An antibody Fv against the prefoldin alpha subunit of Blastocladiales

The starting design is an antibody Fv that rests against a helical surface of the prefoldin alpha subunit from Blastocladiales. All structures and effects on binding described here come from modeling, and none has been tested by experiment.

The target, possibly one domain of the protein, is: MAEAAFQKMLEEIQAKSSEYNRQLVQVRTQIQLKERERKVSEIQIRELEAAGTKTNTFVSVGKMFLQMPQPTIVNQLQMKVASLADDVAVLTKKQAYLVKSVADCQSALNEAIKQMQSA

The starting design is: VH: QVQLVQSGAEVKKPGASVKVSCKASGYTFTDYDNHWVRQAPGQGLEWMGETIAQFNYTTYNEKFKGKATMTRDTSTSTAYMELSSLRSEDTAVYYCTIGPSSSISLIYWGQGTLVTVSS VL: DIVMTQTPLSLSVTPGQPASISCRSSQSGEVKYYISRIEWYLQKPGQSPKLLIYKFPNRASGVPDRFSGSGSGTDFTLKISRVEAEDVGVYYCFQNFGSSYTFGQGTKLEIK

Folding the sequences together gives this model.
Amino acid sequence: MAEAAFQKMLEEIQAKSSEYNRQLVQVRTQIQLKERERKVSEIQIRELEAAGTKTNTFVSVGKMFLQMPQPTIVNQLQMKVASLADDVAVLTKKQAYLVKSVADCQSALNEAIKQMQSA
Amino acid sequence: QVQLVQSGAEVKKPGASVKVSCKASGYTFTDYDNHWVRQAPGQGLEWMGETIAQFNYTTYNEKFKGKATMTRDTSTSTAYMELSSLRSEDTAVYYCTIGPSSSISLIYWGQGTLVTVSS
Amino acid sequence: DIVMTQTPLSLSVTPGQPASISCRSSQSGEVKYYISRIEWYLQKPGQSPKLLIYKFPNRASGVPDRFSGSGSGTDFTLKISRVEAEDVGVYYCFQNFGSSYTFGQGTKLEIK
């Protein structure tokens, strides 16, 4: 009776830990992808600004049927960089929570094992 | 009509503790992150920490770790900030402020609570 | 921690004239501090601070369009195109990137 209750408690802690770890992997991957995309966009801005104020060759994204002046493309990339930075900031808050949640699950598991060994 | 109403001014002796409350109304309490900001007399603003509503997880400015403890009671829509081991340099106005997690902006501010530490 | 340095620390302006307040982030090199992560607050005498500019280029509710932000890299500017008497107070820049947020030391704006 008490043994069945302990087993259920251990299974619940392990299930929570598994779910938190799954989410942590997803969040870390999302951060990495958004930071990579941000860095690419920053390089694109730097290259466009270094090319100067000429209006040619801005259609390097022409596969999308878009032809834009350099100032418009730079502005869109700047807004994309800002949006990606916001996304990373929110994800970083979630990452910190998940790291603590995993640590709390490990502590709860250790305490449950200690109680079972005492009984 | 968002409102943040803080508890009244406090006068404390060095070594004591104080707990400032911040009662929220006019919004869904769990949709906003709670922040605390300090302003010593004649000085600027200092961010002390935040509680992330989604995870009920608090992060502190390193300067205030061990000094400040931030909690909330969702059943009363009240945030709390407790200062321990008060010293005269803890004399300041303490603001509670909130904003949505997605923007990390300090949109609504309480009226401030003056905490005076004197011998 | 990221230090936000404001200049000037005090500013006296004739009504109707423009004003400009600069804010510089201590962290350099790779640009991780975007204009959308720099916010501006005004604390009028005897009042709580109020949000002015957030998530570039947004003005908070009720903020006149004579207030605007600009910047790139580590250098950011709050501009007031025409200062009015109601604009007196202390202006703070604020960075909210990462786990620890910081205010600049403040710029007191007075009417000449």

Residues are numbered sequentially along each chain, not by an antibody scheme. Heavy-chain Asp33 and Glu50 form salt bridges with target Lys93, while heavy-chain Ile52 and Ile104 pack against it. Heavy-chain Phe55 and Tyr57 cover the neighboring stretch, from target Lys94 to Lys100. Light-chain Arg37 and Lys55 pair with target Asp86, and light-chain Tyr34 lies against target Arg38, Val81 and Ala85, hydrogen bonding to the arginine.

The first design carries light-chain p.Lys55Leu, replacing the CDR-L2 lysine that pairs with target Asp86. Predicted affinity is lower than for the starting design, and the model finds no reliable binding pose. Leucine cannot offer the carboxylate a positive charge, which probably explains the loss.

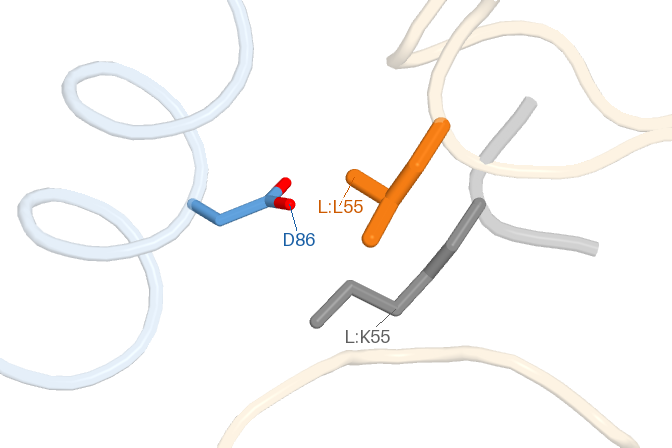
Light-chain p.Lys55Leu beside target Asp86, with the old side chain in gray, the new one in orange and target residues in blue. The close-ups each come from a single predicted structure, whose polar contacts are dashed; some don't hold up in repeat predictions, and the text doesn't count them.

Light-chain p.Tyr101Trp enlarges a CDR-L3 residue that only grazes target Lys93. This design has lower predicted affinity than the start and cannot be placed on the target with confidence. The bulkier ring may crowd its neighbors, although so faint an original contact explains little.

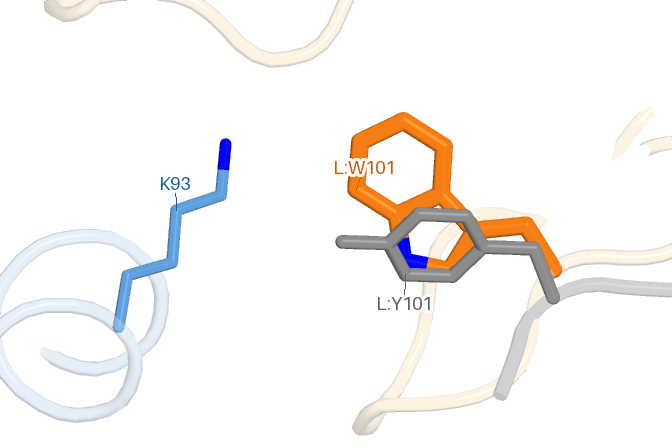
Light-chain p.Tyr101Trp beside target Lys93.

Another design combines heavy-chain p.Phe55Met + light-chain p.Val31His. The phenylalanine, in CDR-H2, packs against target Lys94 and Tyr97, whereas the CDR-L1 valine makes no lasting contact. Predicted affinity falls below that of the start, and no dependable pose emerges. Flexible methionine may be a poor substitute for a flat ring, but the histidine could also be responsible.

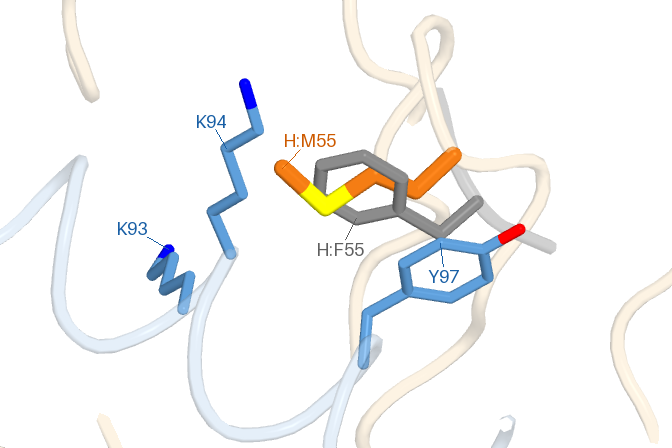
Heavy-chain p.Phe55Met with target Lys93, Lys94 and Tyr97.

Heavy-chain p.Asp33Pro + p.Phe55Leu changes the same ring together with the CDR-H1 aspartate that pairs with target Lys93. Against the start, predicted affinity is lower, and the placement of the Fv is uncertain. Proline removes a negative charge and restricts the backbone, while leucine removes the aromatic surface. Either could do harm.

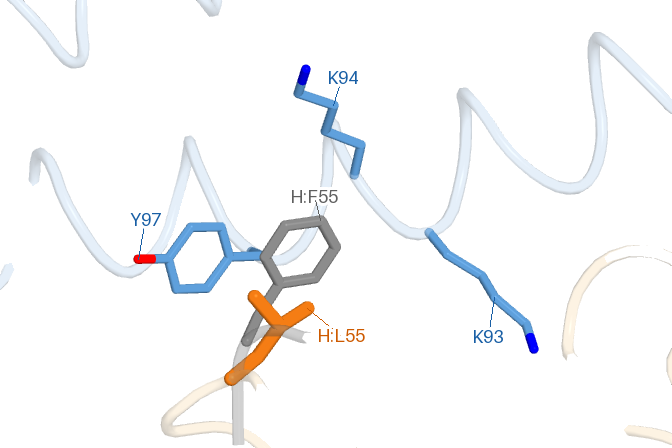
Heavy-chain p.Phe55Leu, laid onto the earlier design's pose, with target Lys93, Lys94 and Tyr97.

In CDR-H2, heavy-chain p.Tyr57Asp replaces a ring that lies against target Ala96, Tyr97 and Lys100. The result is lower predicted affinity than at the start, with no well-defined pose. An aspartate might in principle attract the lysine, but it is probably too short and polar to replace broad packing.

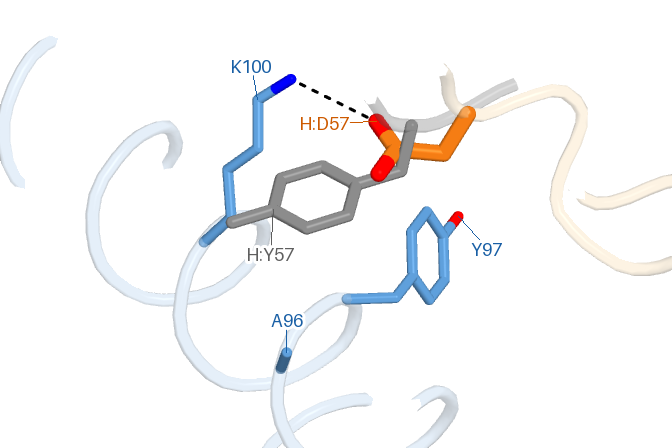
Heavy-chain p.Tyr57Asp with target Ala96, Tyr97 and Lys100.

Heavy-chain p.Phe55Ile changes only the residue that rests on target Lys94 and Tyr97. Predicted affinity is lower than for the starting design, and the model settles on no trustworthy arrangement. Taken with the methionine and leucine designs, this suggests that hydrophobicity is not enough here. A flat ring probably fits better against a tyrosine and the carbon chain of a lysine.

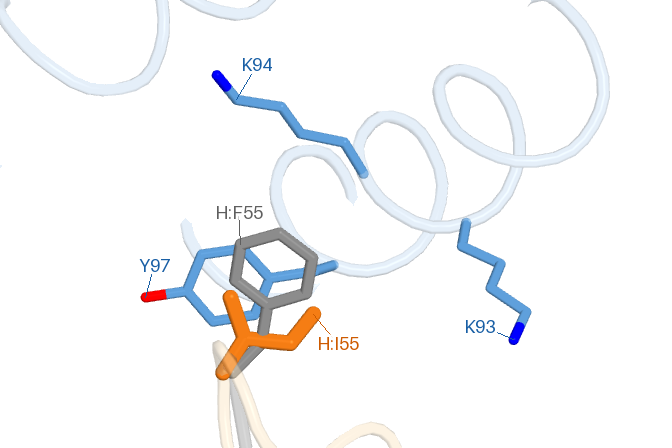
Heavy-chain p.Phe55Ile, laid onto the earlier design's pose, with target Lys93, Lys94 and Tyr97.

In CDR-H3, heavy-chain p.Ser102Arg replaces a small residue that just brushes target Val90. Predicted affinity is much higher, and this becomes the best design so far. The arginine packs against target Asp86 and Val90 and forms salt bridges with Asp86 and Asp87. Its length seems to let it lie along the valine while delivering positive charge to an acidic patch beyond the serine's reach. The mutation is carried forward.

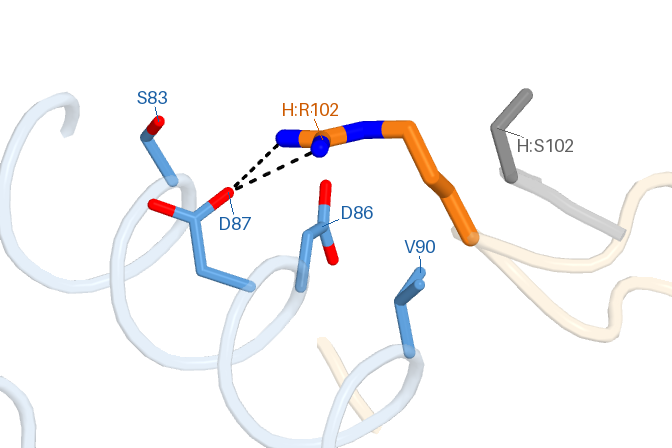
Heavy-chain p.Ser102Arg with target Ser83, Asp86, Asp87 and Val90.

Next door, heavy-chain p.Ser101Asp alters a residue whose backbone hydrogen bonds to target Lys93. Relative to the best design so far, predicted affinity is much lower, and no convincing pose is found. The target lysine already pairs with heavy-chain Asp33 and Glu50, so a further carboxylate may repel these or distort the loop.

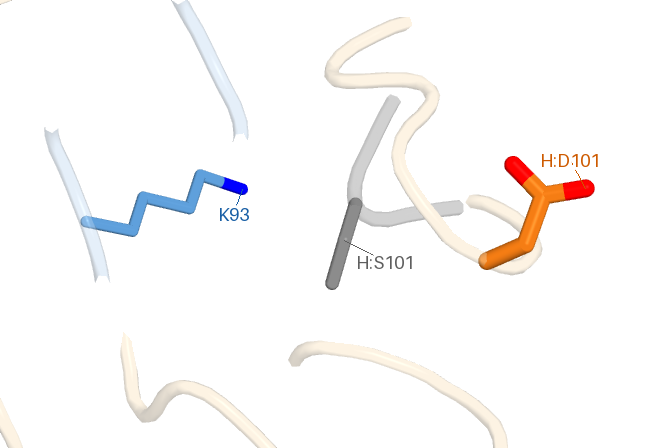
Heavy-chain p.Ser101Asp, laid onto the earlier design's pose, with target Lys93.

Heavy-chain p.Arg102Lys + light-chain p.Gly98Ala changes the arginine at target Asp86, Asp87 and Val90, along with a CDR-L3 glycine that skims target Thr92. The pair gives lower predicted affinity than the best design so far. The lysine packs against target Asp86 and pairs with Asp87, but loses the Asp86 salt bridge and the Val90 contact. The alanine has no stable contact. Arginine's broad guanidinium group probably spans neighboring carboxylates better than lysine's amine, though the alanine may share the blame.

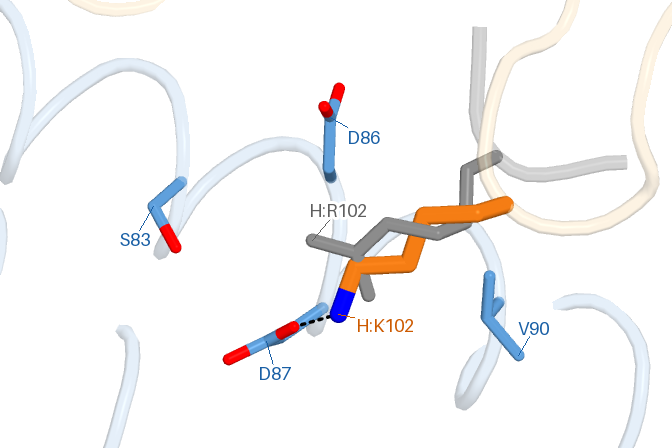
Heavy-chain p.Arg102Lys with target Ser83, Asp86, Asp87 and Val90.

Heavy-chain p.Phe55Tyr + p.Ser101Pro involves the ring on target Lys94 and Tyr97 and the serine whose backbone meets target Lys93. Predicted affinity is about unchanged, so the best design so far stands and neither mutation is kept. Tyrosine preserves the packing, consistent with a preference for a ring. Proline preserves the backbone hydrogen bond, presumably through its carbonyl, and brings none of the charge that aspartate does.

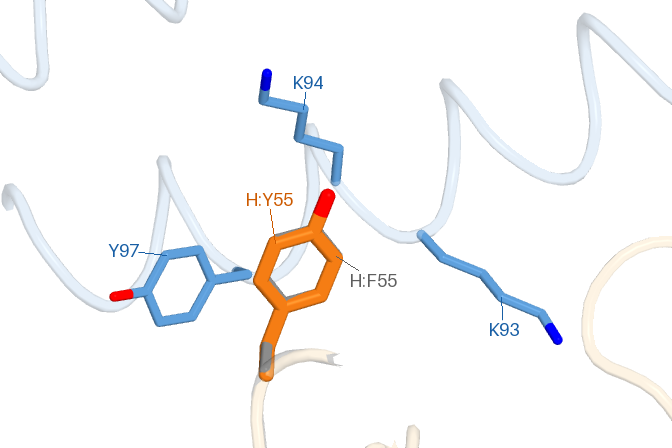
Heavy-chain p.Phe55Tyr with target Lys93, Lys94 and Tyr97.

Light-chain p.Tyr33Leu replaces a CDR-L1 residue with no persistent target contact. Predicted affinity is much lower than for the best design so far. The leucine makes no lasting contact either, while neighboring light-chain Tyr34 now packs against target Glu42. The contacts do not account for the drop, though the loop may have shifted.

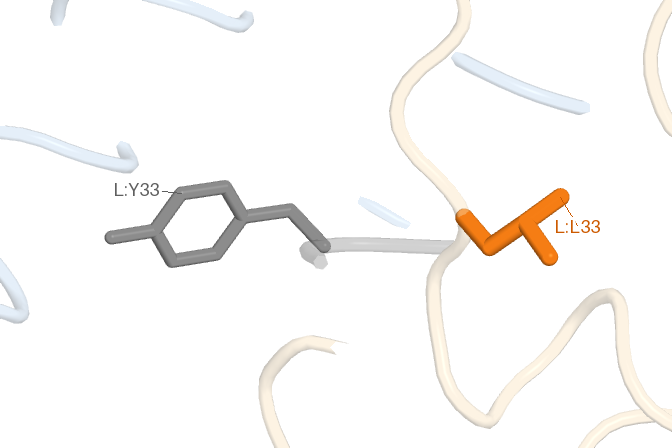
Light-chain p.Tyr33Leu, with the old binder laid onto the new pose and no target residue near enough to draw.

Light-chain p.Tyr33Thr + p.Gly98Lys changes that same tyrosine and the glycine at the edge of target Thr92. Predicted affinity stays roughly level with the best design so far, and neither mutation is retained. The threonine hydrogen bonds to target Arg38 and Glu42, while the lysine finds no regular partner. Tyrosine and threonine both carry a hydroxyl that leucine lacks, so polarity may suit this charged neighborhood, but the accompanying mutation leaves that uncertain.

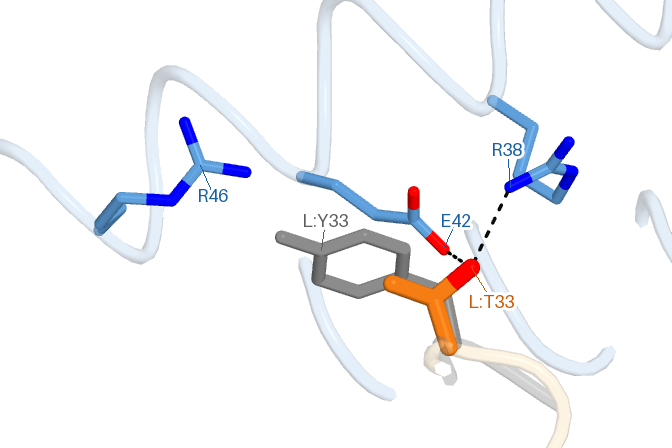
Light-chain p.Tyr33Thr with target Arg38, Glu42 and Arg46.

Heavy-chain p.Glu50Asp shortens a CDR-H2 side chain that forms a salt bridge with target Lys93. Compared with the best design so far, predicted affinity is much lower, and the model loses any clear pose. The charge is the same, so reach is the likely issue: one methylene fewer may leave the carboxylate too far from the lysine.

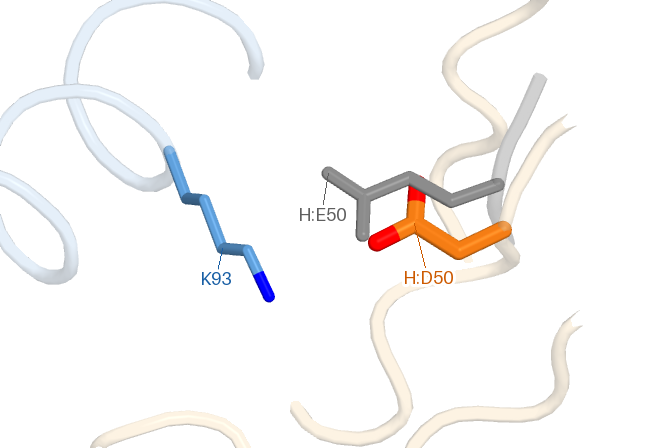
Heavy-chain p.Glu50Asp beside target Lys93.

Heavy-chain p.Phe55Tyr + p.Ile104Asn changes the ring on target Lys94 and Tyr97 and a CDR-H3 isoleucine that packs against target Lys93. Predicted affinity is higher, making this the best design so far, and both mutations are carried forward. The tyrosine keeps the ring's contacts, and the asparagine hydrogen bonds to target Lys93. Heavy-chain Ser101 gains a further hydrogen bond to that lysine, and light-chain Glu30 gains a salt bridge with target Lys39. A neutral amide may satisfy the lysine's amine without crowding it with more negative charge. Neither mutation is tested alone, however, so the credit belongs to the pair.

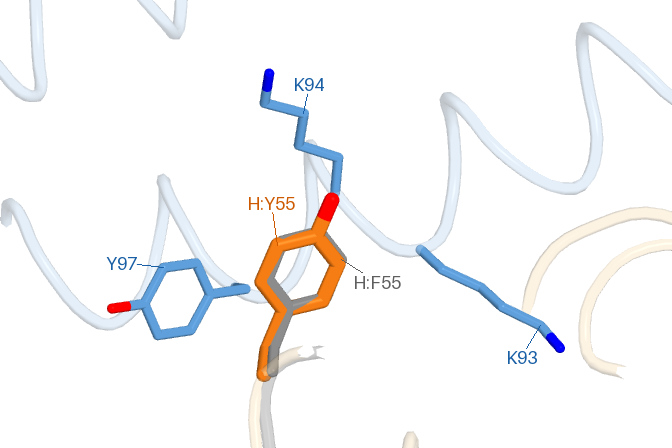
Heavy-chain p.Phe55Tyr with target Lys93, Lys94 and Tyr97.

Heavy-chain p.Gly99Ser adds a side chain at a CDR-H3 position with no sustained target contact. Predicted affinity is lower than for the best design so far. The serine also stays clear of the target, but heavy-chain Ser101 loses its added hydrogen bond to target Lys93, and heavy-chain Arg102 loses its salt bridge with target Asp86. Glycine probably permits a loop shape that positions both residues.

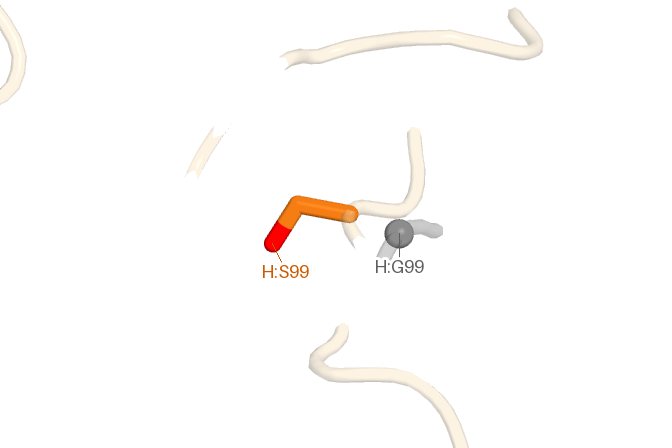
Heavy-chain p.Gly99Ser, with no target residue near enough to draw.

The best design overall carries heavy-chain p.Phe55Tyr + p.Ser102Arg + p.Ile104Asn and an unchanged light chain. Its predicted affinity is much higher than that of the start, and its modeled interface is moderately confident.

Its sequence is: VH: QVQLVQSGAEVKKPGASVKVSCKASGYTFTDYDNHWVRQAPGQGLEWMGETIAQYNYTTYNEKFKGKATMTRDTSTSTAYMELSSLRSEDTAVYYCTIGPSRSNSLIYWGQGTLVTVSS VL: DIVMTQTPLSLSVTPGQPASISCRSSQSGEVKYYISRIEWYLQKPGQSPKLLIYKFPNRASGVPDRFSGSGSGTDFTLKISRVEAEDVGVYYCFQNFGSSYTFGQGTKLEIK

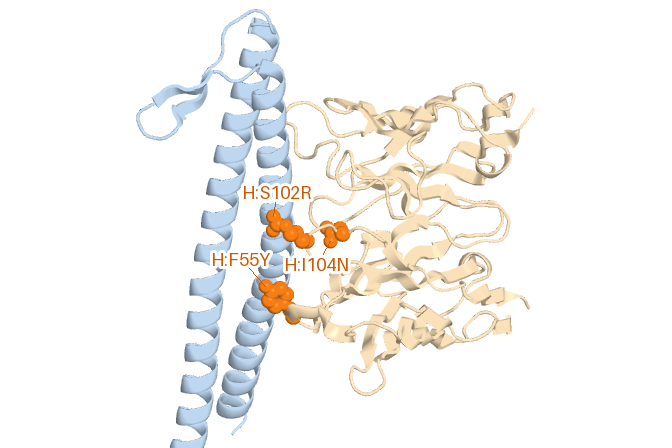
The final complex, with the target in pale blue, the binder in pale orange and the side chains that differ from the start as orange spheres.

For this target, the predictions favor a binder that surrounds target Lys93 with well-placed partners: heavy-chain Asp33, a full-length Glu50, and neutral polar groups such as heavy-chain Ser101 and Asn104, the last supported only in combination with heavy-chain Tyr55. At the acidic patch of target Asp86 and Asp87, they favor positive charge, above all a heavy-chain Arg102 that also packs against target Val90, joined by light-chain Arg37 and Lys55 at target Asp86. The surface around target Tyr97 is best served in the models by aromatic rings at heavy-chain positions 55 and 57.

The predictions argue against aliphatic residues at heavy-chain position 55, aspartate at heavy-chain positions 50, 57 or 101, leucine at light-chain positions 33 or 55, and tryptophan at light-chain position 101. They also favor keeping heavy-chain Gly99, which appears to support the interface without itself touching the target.